# A nanobody interface on redox-active disulfide protein 2

The starting design is a 118-residue nanobody modelled against a helix and its neighbouring loops on bacterial redox-active disulfide protein 2. All structures and outcomes here are determined computationally, not measured by experiment.

Target sequence: MMVKMEVFGGGCPKCKQVEKNSHEALAQLQMKGEIVAVKDQVTILQRGVTSTPALAINGAVKCMGRIPETPEIVTWLKELQ

Starting nanobody: QVQLQESGGGLVQAGGSLRLSCAGSGRSFSDYNMAWFRQAPGKEREFVSSISSDGSRIVYRDSVKGRFTIARDNAANAVYLQMNSLKPEDTAVYYCAAYRDDFMRLYWGQGTQVTVSS

Predicted starting complex, target first:
Amino acid sequence: MMVKMEVFGGGCPKCKQVEKNSHEALAQLQMKGEIVAVKDQVTILQRGVTSTPALAINGAVKCMGRIPETPEIVTWLKELQ
Amino acid sequence: QVQLQESGGGLVQAGGSLRLSCAGSGRSFSDYNMAWFRQAPGKEREFVSSISSDGSRIVYRDSVKGRFTIARDNAANAVYLQMNSLKPEDTAVYYCAAYRDDFMRLYWGQGTQVTVSS
């Protein structure tokens, strides 16, 4: 099972931290996943994201306007199992 | 910080038209990208249209494309949304929003009600 994770934002340090935490969560659960950055501001708005950084898992926005810590992302990923 | 005030909402029959205005105050209105969002009762606020600070990039949600037109007049510190061929599903509170290119958050107006009767 491959998980798709989308990190919304302009590639800022906060957005990179979300990517790092997402990698850590996938590794902790030994899950296969793809992490992609979504930087285009209009695309971000069209997805309903009104504050960055934000994280979506399998198309569902899980949080916005903050950096989710690795344990929180692990919780969300476990919900897929 | 920028302050935004929407106007032009009202009750209109299906197939009718309305023109929404968003008046900006505060500094540097022309530096902001502008967007319209809408929210129907019990639903999440959704993107309608956006226009870049210099007006060079305009985007619409698919369901309003061809019916709605966004425009801005930076000399007047204003953004407009011309809404034609209105449908009952367009009924919502319409919000004007402003954001800079770094896009950390949006600044919102207070909203204007649009009601489209069948």

Numbering runs sequentially along each chain and follows no antibody scheme. Target Gln41, Val42, Ile44, Leu45 and Gln46 are helical, while Asp40 and Val49 to Thr52 lie in loops.

The binder surrounds target Leu45 with framework Phe37 and Phe47 and CDR3 Tyr99, Phe103 and Leu106. Framework Trp108 rests on target Thr50. In CDR2, Arg57 and Val59 cover target Val42, and Arg57 forms a salt bridge with target Asp40. The CDR3 backbone hydrogen-bonds to target Gln41, Ser51 and Thr52. This is the first running best.

## CDR2 and the start of the target helix

Val59→Ile + Asp102→Arg is strongly disfavored by the calculation. Val59 lies against target Val42, while Asp102 in CDR3 only grazes target Gln41. The new design cannot be placed reliably on the target, so contacts cannot tell whether the added bulk or the charge reversal matters more.

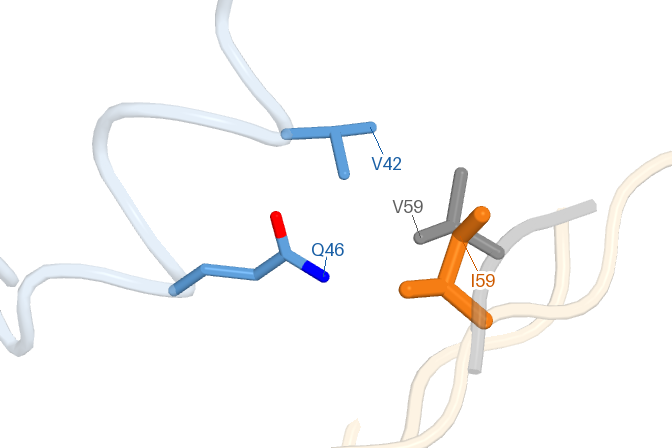
Val59→Ile near target Val42 and Gln46, with the old side chain gray, the new one orange and target residues blue. In every panel, a dashed line is a polar contact in that particular model; the description keeps to bonds found in a majority of the models.

With Arg57→Asn + Met104→Thr, predicted affinity is lower. No dependable binding geometry emerges. A short, neutral asparagine cannot reproduce the salt bridge from Arg57 to target Asp40, which is a plausible cost. Met104 bonds to target Ser51 through its backbone, so the effect of threonine there is harder to infer.

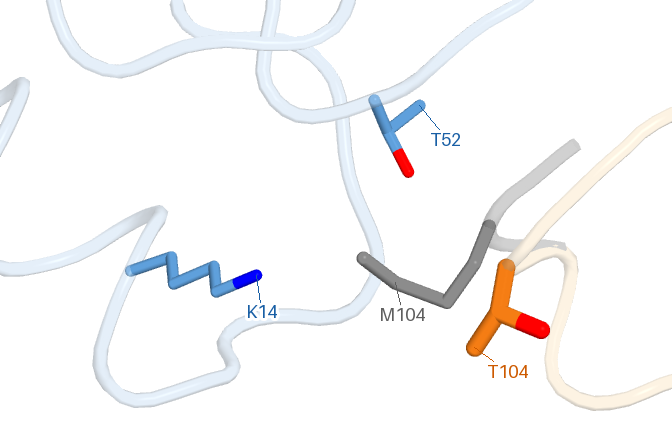
Met104→Thr, shown with target Lys14 and Thr52.

Arg57→Ile + Tyr99→Phe + Leu106→Tyr is expected to be a much weaker binder, and its placement is uncertain. It removes the charge facing target Asp40 and a hydroxyl from the ring beside target Gln41. It also puts a large aromatic group where Leu106 fits against target Leu45 and Thr50. Any of these could contribute.

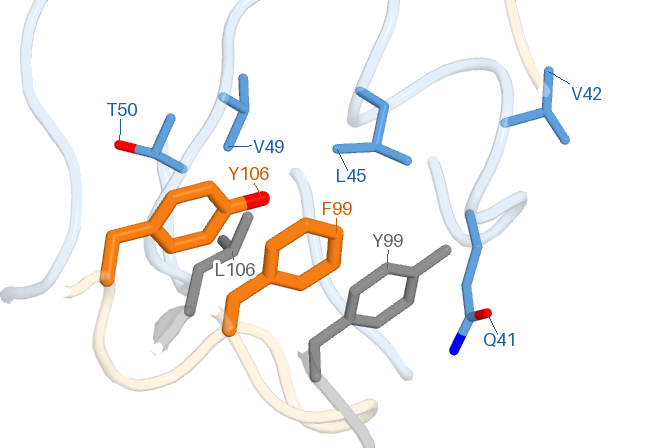
Leu106→Tyr and Tyr99→Phe around target Gln41, Leu45 and Thr50.

## CDR3 across the helix face

Asn33→Lys + Ser50→Leu + Phe103→Gly is heavily disfavored by the calculation, which gives no trustworthy arrangement for it. In the running best, Asn33 in CDR1 and Ser50 in CDR2 merely brush the target helix, whereas Phe103 spans target Gln41, Ile44, Leu45, Thr50 and Thr52. Glycine removes that ring and loosens the backbone, a likely penalty, although the two enlarged side chains may also interfere.

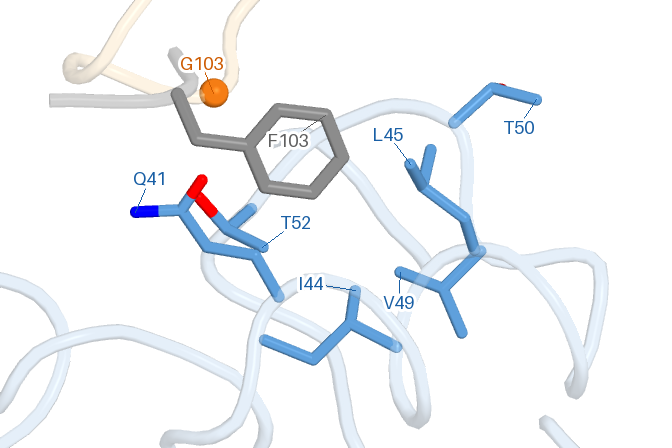
Phe103→Gly over target Gln41, Ile44, Leu45, Thr50 and Thr52.

Val59→Phe + Phe103→His + Arg105→Ser is predicted to destabilize the complex. His103 makes a backbone hydrogen bond to target Gln41 but lacks the broad packing of phenylalanine, and position 105 loses its faint contact with target Thr50. Phe59 still meets target Val42, while Arg57 lets go of both that residue and target Asp40. The cost may therefore be shared between CDR2 and CDR3.

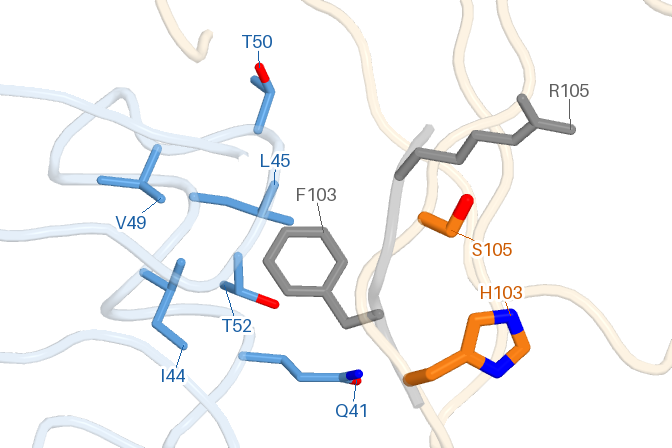
Phe103→His and Arg105→Ser, with target Gln41, Leu45, Thr50 and Thr52.

Tyr99→Trp + Asp101→Glu + Met104→Leu is predicted to stabilize the complex and becomes the running best. Trp99 stays on target Leu45 and now hydrogen-bonds to target Gln41. Its indole offers both a nonpolar face and an NH donor, a sensible match for this pair. Glu101 keeps the backbone bond to target Gln41.

Leu104 trades the backbone bond to target Ser51 for packing against target Gln41, Ile44 and Leu45, while Phe103 is left with only a glancing contact. Leucine appears to take over the job of covering the helix, though no single replacement can be given the credit.

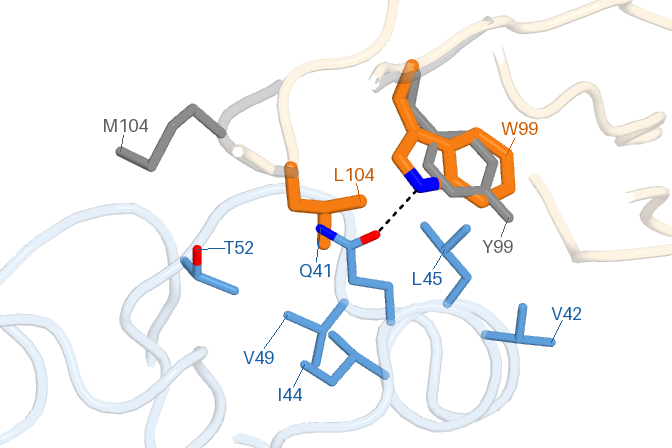
Met104→Leu and Tyr99→Trp at target Gln41, Ile44 and Leu45, with the old binder laid onto the new pose.

## The interface rim and the packing around target Leu45

Ser50→Thr + Arg100→Asn leaves predicted affinity essentially unchanged. Binder Thr50, with its extra methyl, settles against target Val42, and CDR3 position 100 loses a marginal contact with target Gln41. The Asp102 backbone gains a bond to target Gln41, and Leu104 gains contacts with target Thr50 and Thr52. These additions bring no net advantage, and neither replacement is kept.

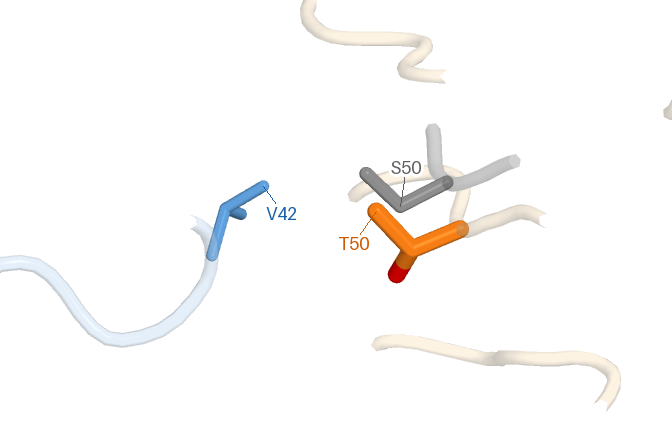
Ser50→Thr beside target Val42.

For Arg57→Tyr + Leu106→Tyr, predicted affinity is far lower, with no reliable model of the complex. As in the earlier design containing Tyr106, the charge that pairs with target Asp40 disappears at the same time. Loss of the salt bridge therefore cannot be separated from possible crowding at target Leu45 and Thr50.

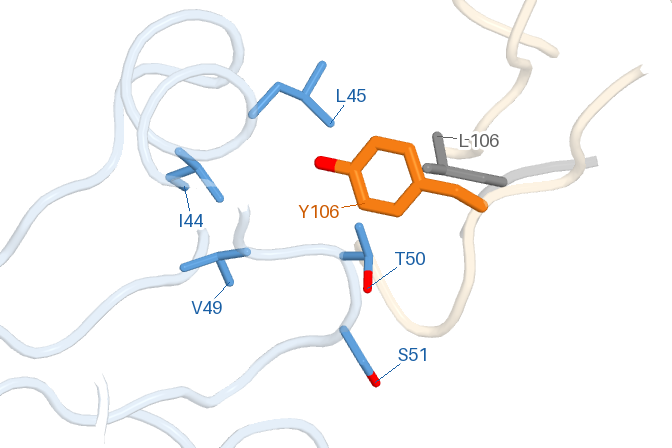
Leu106→Tyr near target Leu45, Val49 and Thr50.

Ser50→Arg + Phe103→Tyr + Leu106→Ile is strongly disfavored by the calculation, and its new contacts are unresolved. Arginine may be too long and too charged for the space beside target Val42. Isoleucine branches closer to the backbone than leucine and could fit target Leu45 and Thr50 less well. Phe103 makes little contact in the running best, leaving the role of tyrosine unclear.

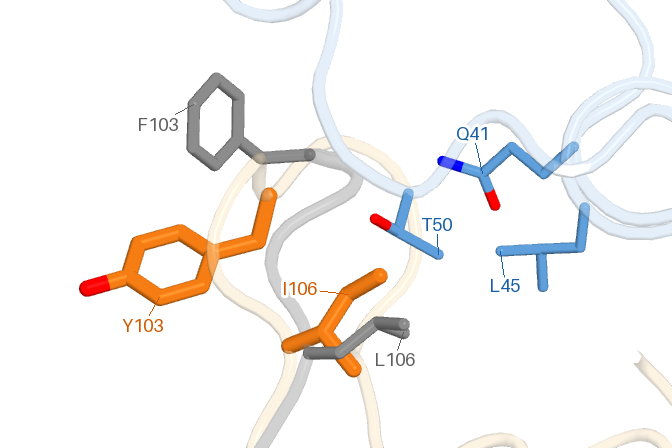
Leu106→Ile and Phe103→Tyr near target Gln41, Leu45 and Thr50, with the variant laid onto the earlier design's pose.

The design with Asn33→Arg + Arg100→Gly is expected to bind much more weakly and finds no convincing position on the target. Both original residues only skim target Gln41, so their contacts do not explain so large a change. Crowding from Arg33 or a more flexible CDR3 is possible.

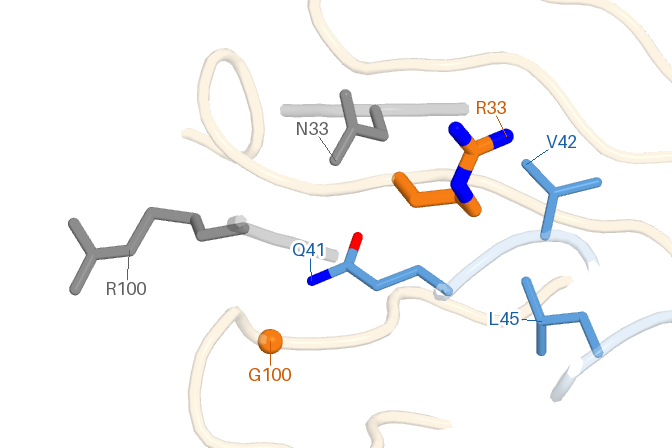
Asn33→Arg and Arg100→Gly, with target Gln41, Val42 and Leu45.

Asn33→Ser + Trp99→Met lowers predicted affinity. Met99 lies along target Gln41, Ile44 and Leu45 without the indole's hydrogen bond, while Ser33 and the Arg100 backbone now bond to Gln41. Target Leu45 gains binder Ala35 and Ser50 as neighbours but loses Leu104. A rigid ring may serve better here than a flexible chain, even though several new contacts appear.

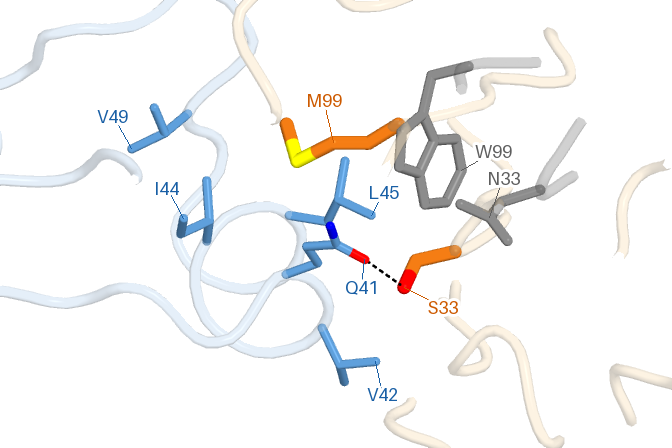
Trp99→Met and Asn33→Ser facing target Gln41, Ile44 and Leu45.

## CDR3 beside the loop around target Thr50

Leu104→Phe + Leu106→Asn is predicted to destabilize the complex greatly. Phe104 forms a main-chain hydrogen bond with target Thr52 but gives up leucine's packing on the helix. Asn106 stays against target Leu45 and Thr50 and bonds to the target backbone at Val49 and Thr50. The binder shifts, bringing Trp99 against target Gln41 while Arg57 and Val59 lose their contacts. The new polar bonds apparently do not repay the lost packing and salt bridge.

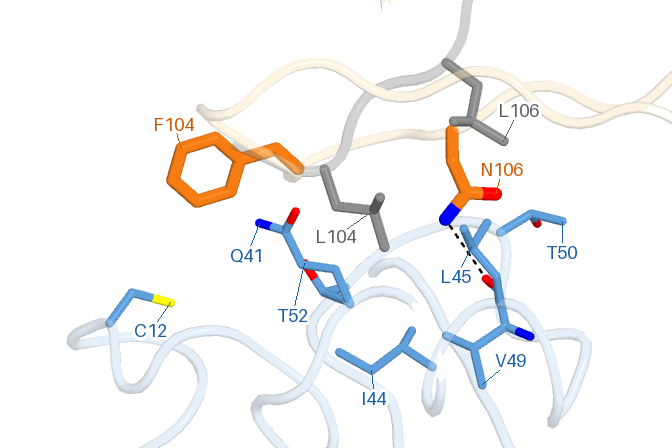
Leu104→Phe and Leu106→Asn, with target Leu45, Val49, Thr50 and Thr52.

With Phe103→Gln + Leu106→Asn, predicted affinity falls sharply. The modelled complex is too uncertain to read. Both designs containing Asn106 fare badly, which suggests that target Leu45 and the methyl of target Thr50 prefer a nonpolar partner, although neither design isolates that replacement.

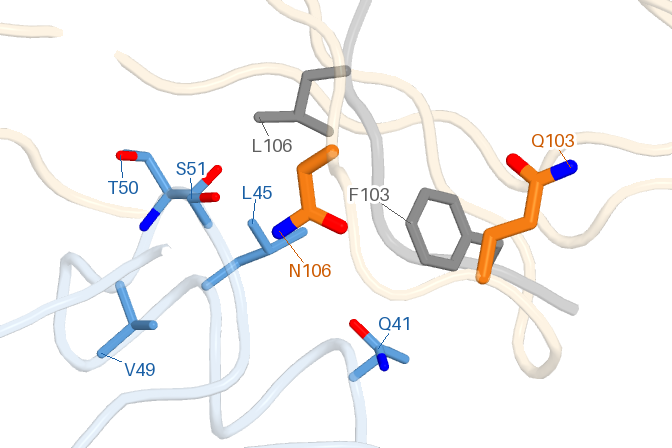
Leu106→Asn and Phe103→Gln near target Gln41, Leu45 and Thr50.

## Binder positions facing target Gln41 and Val42

Ser50→Leu + Arg100→Glu is expected to be a weaker binder. Leu50 reaches target Val42 more fully than serine does, and Glu100 remains as marginal to target Gln41 as arginine. The contacts reveal no loss, but the charge reversal might affect the conformation or electrostatics of CDR3.

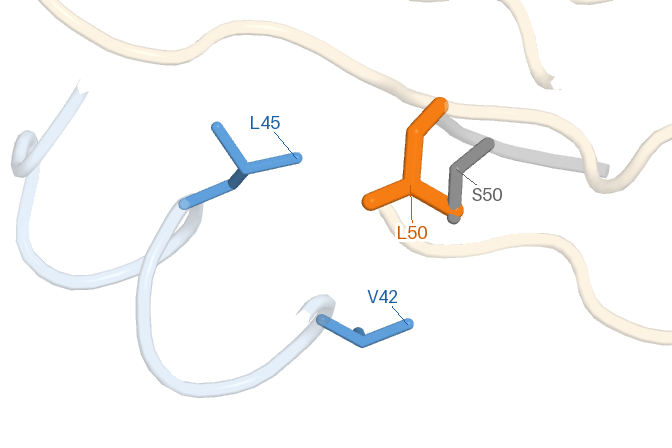
Ser50→Leu next to target Val42 and Leu45.

Ser50→Gly + Arg100→Lys is strongly disfavored by the calculation, which leaves the binding mode undefined. Lysine preserves the positive charge, so charge at position 100 is not enough to protect a design. Glycine may loosen the strand at the base of CDR2, but the slight original contacts with target Val42 and Gln41 offer no explanation.

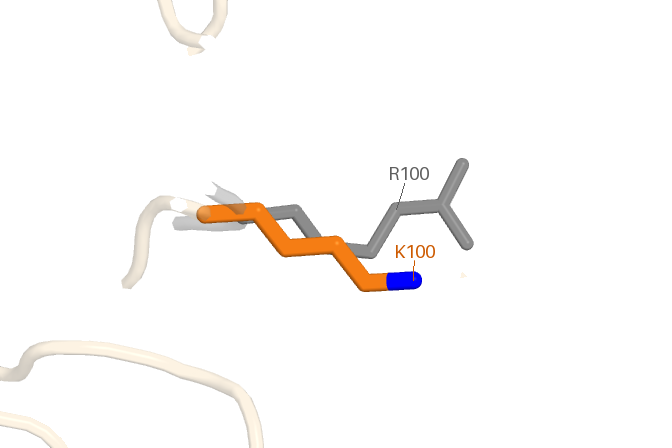
Arg100→Lys, with no target residue close enough to be drawn.

With Arg100→Ser + Glu101→Gln + Leu104→Tyr, predicted affinity is lower. Positions 100 and 101 meet target Gln41 as before. Tyr104 leaves the helix for target Thr52, Phe103 returns to target Gln41, Ile44 and Leu45, and Leu106 loses target Leu45. Both aromatic replacements at 104 thus come with lost helix packing at that position, suggesting that leucine fits the space better.

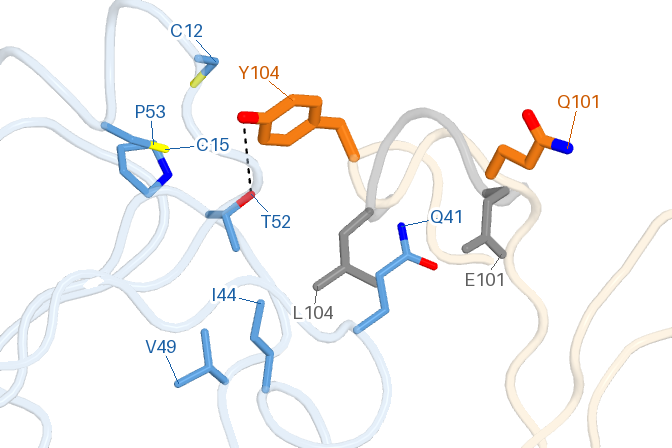
Leu104→Tyr and Glu101→Gln, with target Gln41, Ile44, Thr52 and Pro53.

## CDR1 and the tip of CDR3

Ser28→Thr + Phe103→His is favored by the calculation, and both replacements enter the running best. Position 28 in CDR1 has no lasting target contact before or after, and His103 only grazes target Gln41, as Phe103 does. The contacts do not account for the gain. Histidine also appears in an earlier, disfavored design, where it replaces a ring that covers the helix. With Leu104 in that role, a more polar residue at 103 may be easier to accommodate.

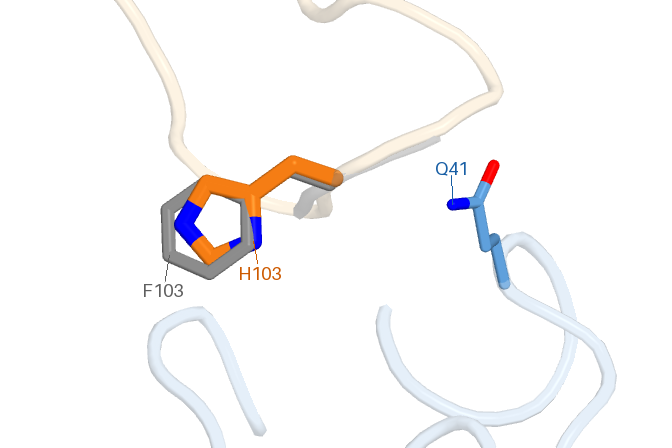
Phe103→His beside target Gln41.

Asp102→Glu + Arg105→His is expected to be a stronger binder and is carried forward. Position 102 still makes no persistent contact. His105 hydrogen-bonds to target Ser51, whereas arginine has no steady partner, and Leu104 adds packing and backbone hydrogen bonds with target Thr52. The compact imidazole may help CDR3 lie along the target loop while keeping its hold on the helix, though Glu102 could contribute indirectly.

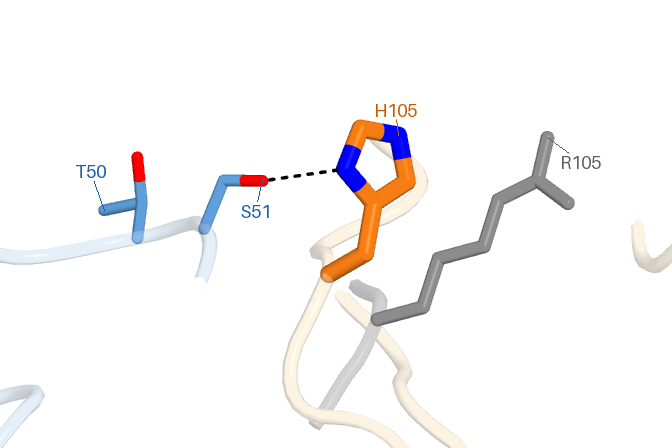
Arg105→His at target Thr50 and Ser51.

## The whole interface

This last design is the best overall, with a predicted affinity far above that of the start and a confidently modelled interface. It carries Ser28→Thr + Tyr99→Trp + Asp101→Glu + Asp102→Glu + Phe103→His + Met104→Leu + Arg105→His.

Final nanobody: QVQLQESGGGLVQAGGSLRLSCAGSGRTFSDYNMAWFRQAPGKEREFVSSISSDGSRIVYRDSVKGRFTIARDNAANAVYLQMNSLKPEDTAVYYCAAWREEHLHLYWGQGTQVTVSS

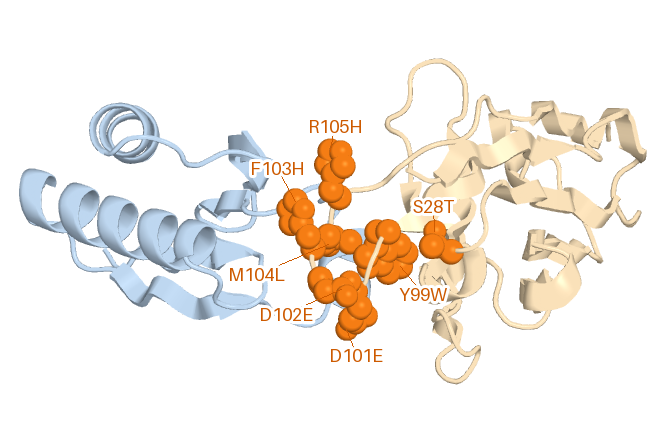
The final complex, with the target pale blue, the binder pale orange and side chains that differ from the start as orange spheres.

The predictions favor a nonpolar cover over target Ile44, Leu45 and Thr50. Binder Phe37, Phe47 and Trp108 supply aromatic surfaces, although they are never varied. Leucines at 104 and 106 complete the cover, together with Trp99, which also hydrogen-bonds to target Gln41.

Polar contacts hold both ends of this patch in the favored models. At one end, Arg57 pairs with target Asp40, next to a small hydrophobic Val59 on target Val42. At the other, His103 and His105 bond to the target Thr52 backbone and to target Ser51 respectively, while the backbones of Leu104 and Leu106 pair with target Thr52 and Thr50. Position 101 reaches target Gln41 through its backbone with every side chain tried.

The calculation disfavors designs that remove Arg57, replace Leu106, put an aromatic ring at 104, or introduce glycine at 50, 100 or 103. It also disfavors those with long basic residues at 33 or bulky ones at 50. These are trends across combined replacements, so individual causes remain inferred. Overall, the predictions favor extra hydrogen bonds to the target loop when the helix packing and the salt bridge stay in place.